A lysine on a helix of the target, a DUF3168 domain-containing protein from Burkholderiales, gives this site a positive charge among several acidic side chains. A phenylalanine lies one helical turn away.

Target sequence: MTVEDSIFAALKTLVADRVYRDVAPQTVTALPRITFQQVGGAPVNFVDAATLPDKKNARFQVNVWAADRDSAAALSRSVEDTLRAYTALQTTVLDEPTAVFEQDTRLYGTRQDFSFWF

The binder is a nanobody (VHH) of 120 residues, numbered sequentially rather than by an antibody scheme.

Starting sequence: QVQLQESGGGLVQAGGSLRLSCAASGSTSGIIATDWDRQAPGKQRELVATIIGEGGTKYADSVKGRFTISRDNAKNTVYLQMNSLKPEDTAVYYCNAAVRLPGGIYSSYWGQGTQVTVSS

The two are predicted to dock like this:
Amino acid sequence: MTVEDSIFAALKTLVADRVYRDVAPQTVTALPRITFQQVGGAPVNFVDAATLPDKKNARFQVNVWAADRDSAAALSRSVEDTLRAYTALQTTVLDEPTAVFEQDTRLYGTRQDFSFWF
Amino acid sequence: QVQLQESGGGLVQAGGSLRLSCAASGSTSGIIATDWDRQAPGKQRELVATIIGEGGTKYADSVKGRFTISRDNAKNTVYLQMNSLKPEDTAVYYCNAAVRLPGGIYSSYWGQGTQVTVSS
């Protein structure tokens, strides 16, 4: 089970399964929706290079998309609370949500980074 | 394709117990999470319990301490043990599987539902 699988499983009920890796398919018009992508992580390196780590770290950007600013902000708060409570991910919130507006789709969004151990 | 078959519903007196089963068949290797949801007449469907592939569980507040979700991987079956049942637990109970498809796409499959009726 991948970390992406866990992120999807955690967030799906917030948006009626409208959670997508990277981008939503072009045929998807329903809102609200969530996208997420890996943007890094803290690699684990032991002094003994032959020793493999038990856990891995990943940094993910989670984006919410909605028809208005208030809906996007409310969903962003729900995402943060949900990921904090999802014990399998061992979530650390890395920043406060950043407001974004997608010019091509005219959607209101937020983006926020999280660290997961898995 | 994944098919889900619920069973174990029925009529029970308040304070009683039931065990629901959700048997999965088809391409089950891609299942990453299984949920039990319920829908009472005139109400919205609500999440009852979740079990993920790593064994983590989550429960609705209204059922914590009374219901237990579990999985038997050898049988491809997820169970919901319902104890100390109350009339407000009366609903159709649905099983849902979240499945990872090729290309990193996710899909959900639903069972037909099983009726649970709790009499006072």

At the start, the binder's CDR1 pairs D35 with target K12 in a salt bridge and rests I32 against target D5. CDR2 meets target M1, while CDR3 reaches target T2, E4, D5, F8, K12, D17 and R21. Each mutant is made from the best design so far, called the reference, and compared with it. All structures and outcomes here are computed, and none has been checked by experiment.

## Mutant 1

True or false: I52L/K58F/G104Y is predicted to bind less tightly than the reference.

Prediction: False; binding is roughly equal. In CDR2, L52 trades target M1 for Y86, which the binder's new F58 also meets. In CDR3, Y104 lies against target T2, E4 and R21, but binder Y106 loses its contact with that arginine. Gains and losses may cancel, and the starting design remains the reference.

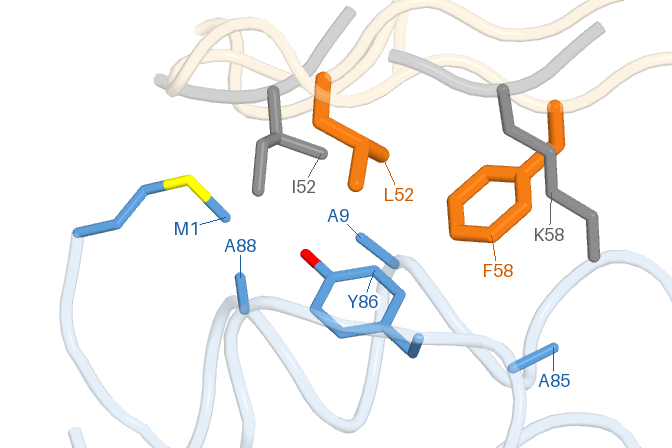
I52L/K58F near target M1, Y86 and A88, with old side chains gray, new ones orange and target residues blue. Dashes in these pictures mark polar contacts in a single prediction; the text goes by what most predictions agree on, which may be fewer bonds.

## Mutant 2

Relative to the reference, would A98V/R100Y/Y106M be expected to raise or lower binding?

Prediction: Lower it sharply, most likely. These CDR3 mutations remove R100's salt bridge and Y106's hydrogen bonds to target D5, and enlarge the alanine beside target F8 and K12. The mutant cannot be placed reliably, so the loss of polar partners is only a plausible cause.

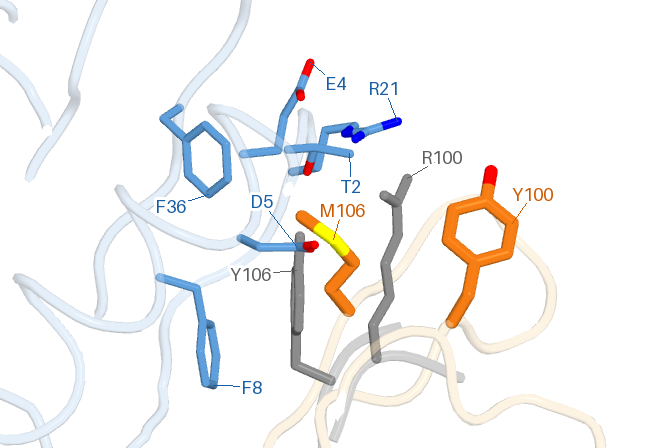
R100Y/Y106M near target T2, E4, D5 and F8.

## Mutant 3

If I52L/Y106P were the only difference from the reference, would modelled binding remain the same?

Prediction: No, it would fall greatly, and no dependable complex emerges. Proline has neither the ring that Y106 lays on target F8 nor its hydroxyl, and it may also bend CDR3.

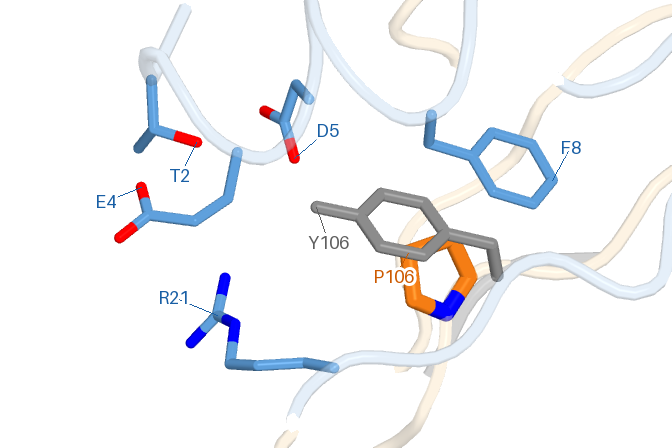
Y106P beside target E4, D5, F8 and R21.

## Mutant 4

True or false: G53Y/G104Q has weaker predicted binding than the reference.

Prediction: False; the two are about level, so the reference stays. Y53 in CDR2 only grazes target M1, as glycine does. Binder Q104 meets target E4 and R21, and binder I52 gains target A9, but the binder's Y106 again loses the arginine.

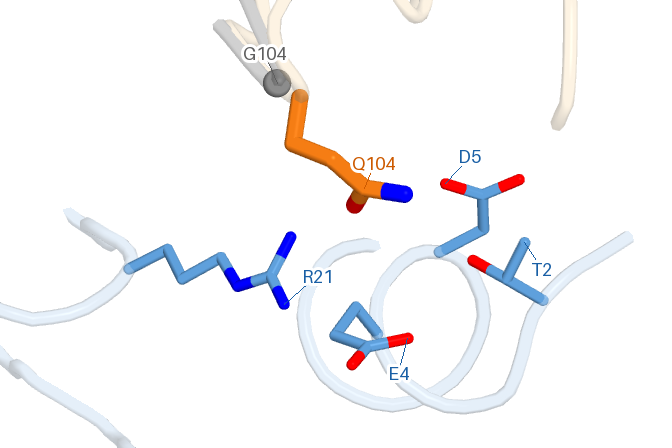
G104Q beside target E4 and R21.

## Mutant 5

Should G53P/A98V raise or lower computed binding?

Prediction: Lower it, most likely. Branched valine may crowd the spot where A98 meets target F8 and K12, or proline may restrict the CDR2 backbone. With the binding geometry uncertain, contacts cannot decide between these.

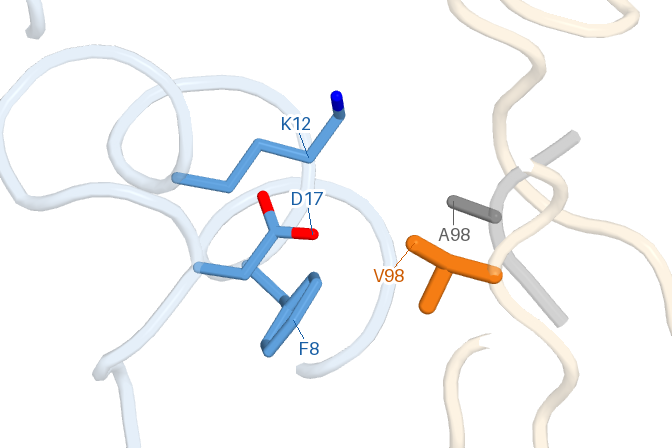
A98V near target F8, K12 and D17.

## Mutant 6

Would K58F/I105Y leave modelled binding the same?

Prediction: No, it would increase greatly. Neither original side chain holds a steady contact. Now F58 in CDR2 rests on target T87 and A88, Y105 in CDR3 lies against target Y20 and P25, and binder S108 adds a backbone hydrogen bond to target D17. The rings plausibly bury extra surface at two separate patches, though their shares cannot be separated. This mutant becomes the reference.

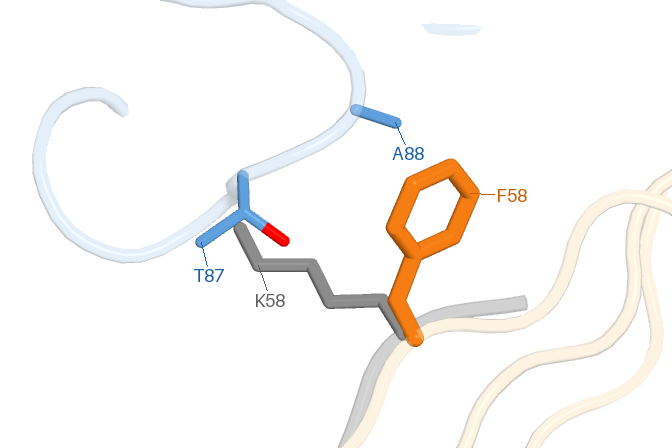
K58F beside target T87 and A88, with the old binder laid onto the new pose.

## Mutant 7

True or false: T50S/A98F/S108A is expected to bind less tightly than the reference.

Prediction: True, far less tightly. S50 in CDR2 gains a hydrogen bond to target K12, and F98 extends to target D17, but A108 gives up serine's hydrogen bonds to that aspartate. The binder shifts, perhaps to fit the larger ring, and its F58 leaves target A88.

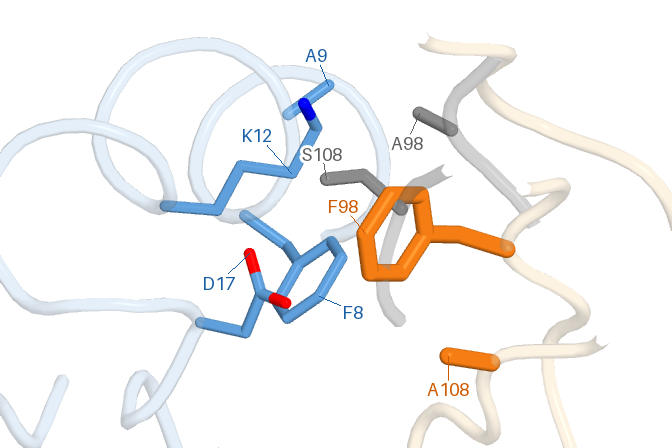
A98F/S108A near target F8, K12 and D17.

## Mutant 8

Would Y105I/S108P be expected to raise or lower binding?

Prediction: Lower it, by a wide margin. Restoring isoleucine forfeits the contacts with target Y20 and P25. P108 still touches target D17 but, lacking both a hydroxyl and a backbone NH, cannot donate a hydrogen bond. The binder also moves, and its A98 parts from target F8.

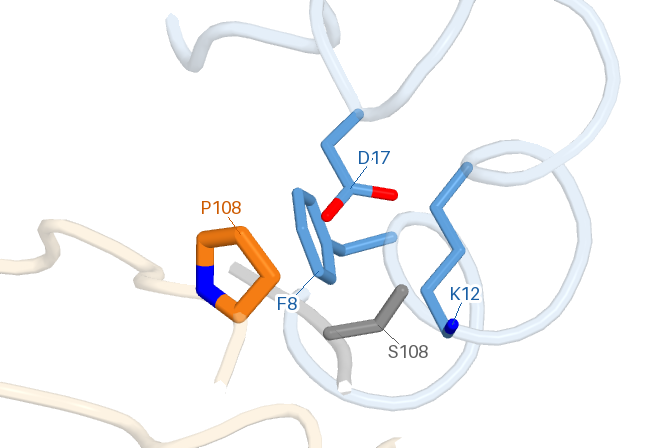
S108P beside target K12 and D17.

## Mutant 9

With I52L/E54R/N96Y as the only difference, would predicted binding hold steady?

Prediction: No, it would drop steeply. In the reference, N96 in CDR3 hydrogen-bonds to target K12, and tyrosine may be too large there. E54R also reverses a charge beside target M1. No trustworthy structure is available to test either idea.

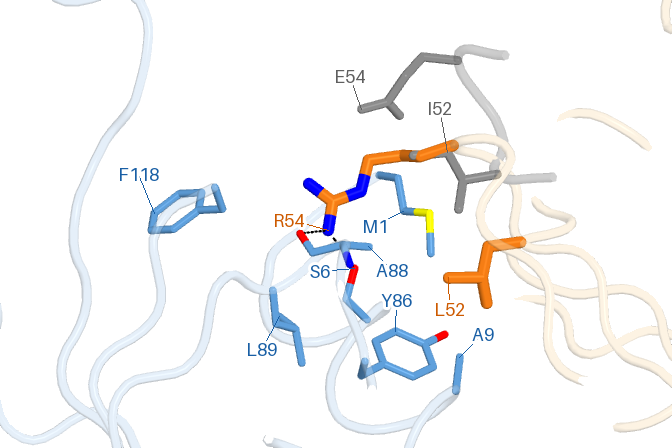
I52L/E54R near target M1, A9 and Y86.

## Mutant 10

True or false: E54M/N96Q weakens computed binding.

Prediction: True, and severely. M54 keeps the contact with target M1, while the longer Q96 hydrogen-bonds to target D17 instead of K12. The binder settles differently, losing packing at target A88, F8 and Y20. The switch of partner may be what pulls it out of position.

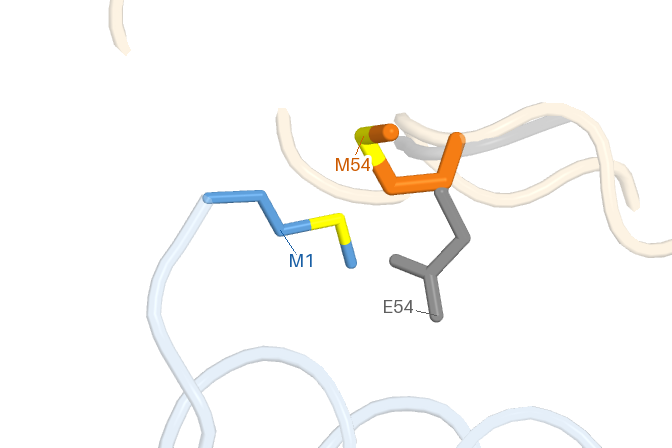
E54M beside target M1, with the old binder laid onto the new pose.

## Mutant 11

Relative to the reference, is I52L/G53S/E54N expected to raise or lower binding?

Prediction: Raise it, most likely. In CDR2, L52 and N54 lie against target M1 like their predecessors, and S53 only brushes it, so the contacts do not explain the gain. All three mutations are carried into the new reference.

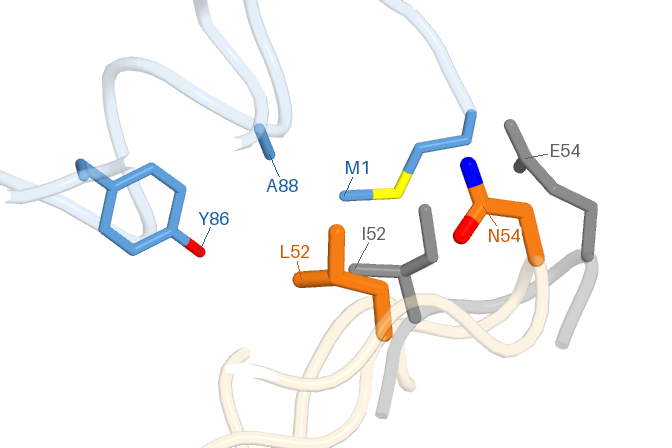
I52L/E54N near target M1, Y86 and A88.

## Mutant 12

Would modelled binding remain the same after I32F/N96R/Y106E?

Prediction: No, it would decrease greatly, with no reliable placement of the binder. Repulsion is a reasonable guess, since R96 brings positive charge toward target K12 and E106 brings negative charge toward target D5. F32 also adds bulk beside that aspartate.

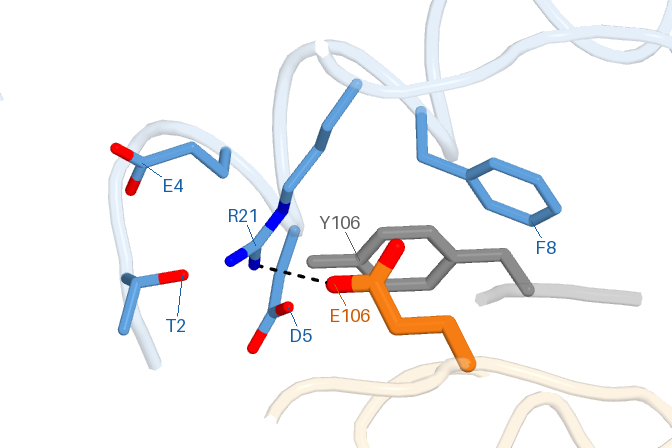
Y106E beside target E4, D5 and F8.

## Mutant 13

True or false: A98W/G104V/S107L is predicted to hold the target less tightly.

Prediction: True, much less tightly. In CDR3, W98 reaches target D17 and V104 meets target R21, while L107 finds no steady partner. The binder shifts and its S108 loses its hydrogen bonds to target D17, suggesting that bulk at position 98 displaces a useful neighbor.

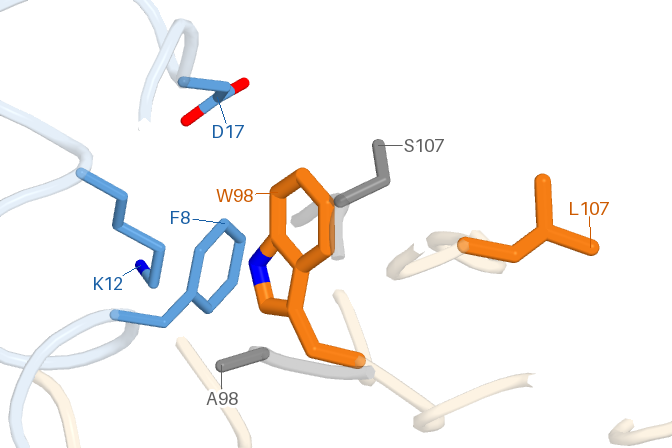
A98W/S107L near target F8, K12 and D17.

## Mutant 14

Should A33W/A98W/Y106L raise or lower predicted binding?

Prediction: Lower it substantially. Tryptophans replace small alanines, one in CDR1 near target A9 and one against target F8 and K12, while L106 cannot hydrogen-bond to target D5 as tyrosine does. Crowding and lost bonds may both contribute, but the complex is too uncertain to tell.

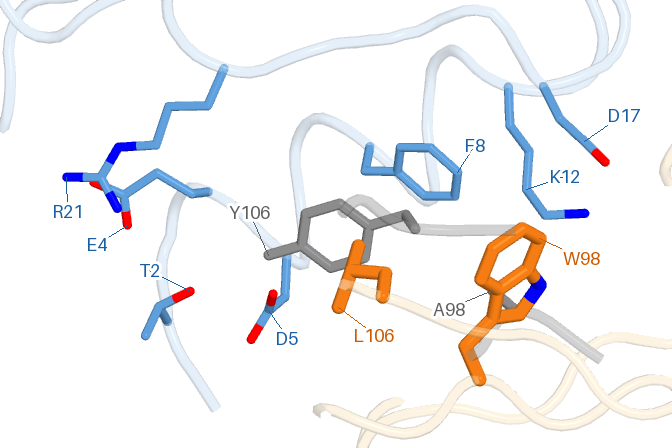
A98W/Y106L near target D5, F8, K12 and D17.

## Mutant 15

If I32T/Y106F were the only difference, would computed binding stay the same?

Prediction: No, it would fall a long way. T32 still touches target D5. F106 sits against target E4, D5, F8 and F36, but the tyrosine's hydrogen bonds to the aspartate are gone, and new bonds elsewhere, to target T2 and T13, do not compensate. This points to the hydroxyl, although I32T may share the blame.

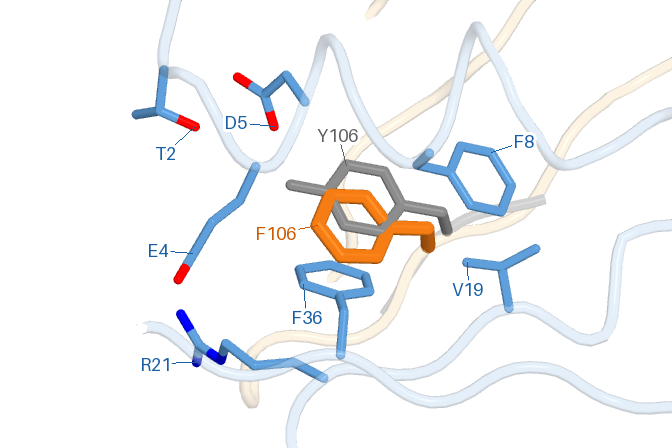
Y106F among target E4, D5, F8 and F36.

## Mutant 16

True or false: A98I/Y106L is expected to bind more weakly than the reference.

Prediction: True, by a large margin, and no convincing arrangement emerges. Both side chains are hydrophobic, yet isoleucine may overfill the space by target F8 and K12, and leucine offers target D5 no polar group.

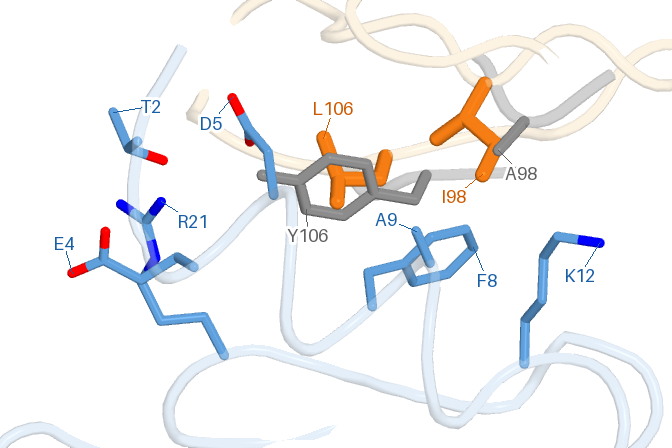
A98I/Y106L near target D5, F8 and K12.

## Mutant 17

Would L52I/F58K/G104Y raise or lower modelled binding?

Prediction: Lower it greatly, most likely. Where F58 rests on target T87 and A88, lysine merely skims target T82 and A85. Binder Y105 also leaves target P25, and binder S108 loses its backbone bond to target D17. These losses appear to outweigh Y104's contact with target R21.

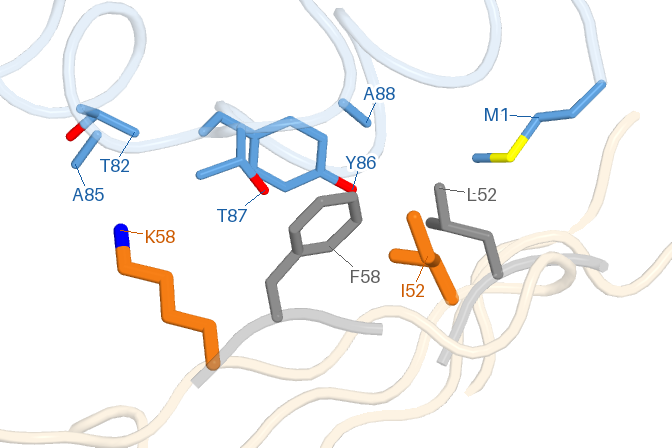
L52I/F58K near target M1, A85, T87 and A88.

## Mutant 18

Would D35E/G104E/S108D leave predicted binding unchanged?

Prediction: No, it would decrease sharply. D108 puts a carboxylate where serine bonds to target D17, inviting repulsion. E35 lengthens the salt-bridge partner of target K12, and E104 adds charge near target R21. The binder's position is unresolved, so the cause remains open.

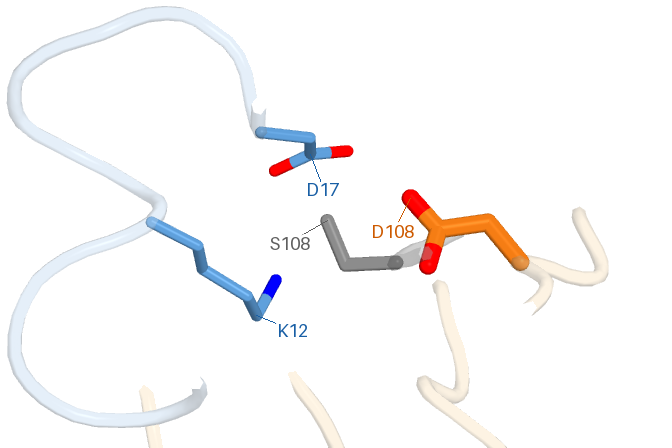
S108D beside target K12 and D17.

## The resulting design

The best design is mutant 11, which carries I52L/G53S/E54N/K58F/I105Y. It is predicted to bind far better than the start, through a confidently modelled interface.

Final sequence: QVQLQESGGGLVQAGGSLRLSCAASGSTSGIIATDWDRQAPGKQRELVATILSNGGTFYADSVKGRFTISRDNAKNTVYLQMNSLKPEDTAVYYCNAAVRLPGGYYSSYWGQGTQVTVSS

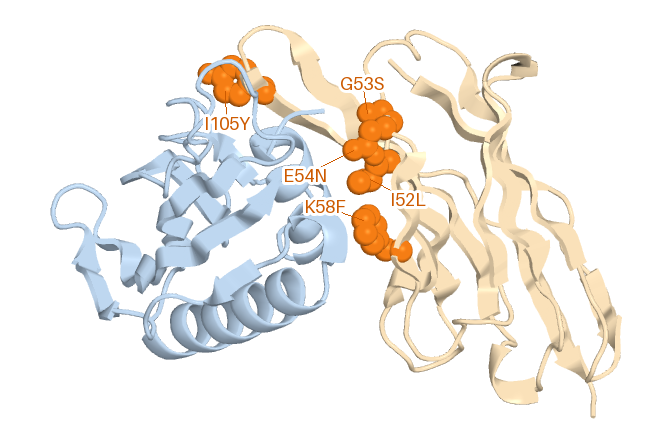
The final complex, with the target pale blue, the binder pale orange and side chains that differ from the start as orange spheres.

## What this target wants

The predictions favor a closely fitted polar core. Target K12 takes a salt bridge from binder D35 and a hydrogen bond from binder N96. Target D5 pairs with the binder's R100 and Y106, whose ring covers target F8, and target D17 hydrogen-bonds to binder S108. A small alanine suits binder position 98, since every mutant that enlarges it fares worse.

Around that core, they favor aromatic rings at binder positions 58 and 105, against target T87 and A88 and target P25 respectively, and the binder's L52, S53 and N54 beside target M1. Because the mutations come in groups, these preferences are inferences. They argue against losing the hydroxyl at binder position 106 or 108, adding bulk at 96 or 98, and placing like charges beside target D5, K12 or D17.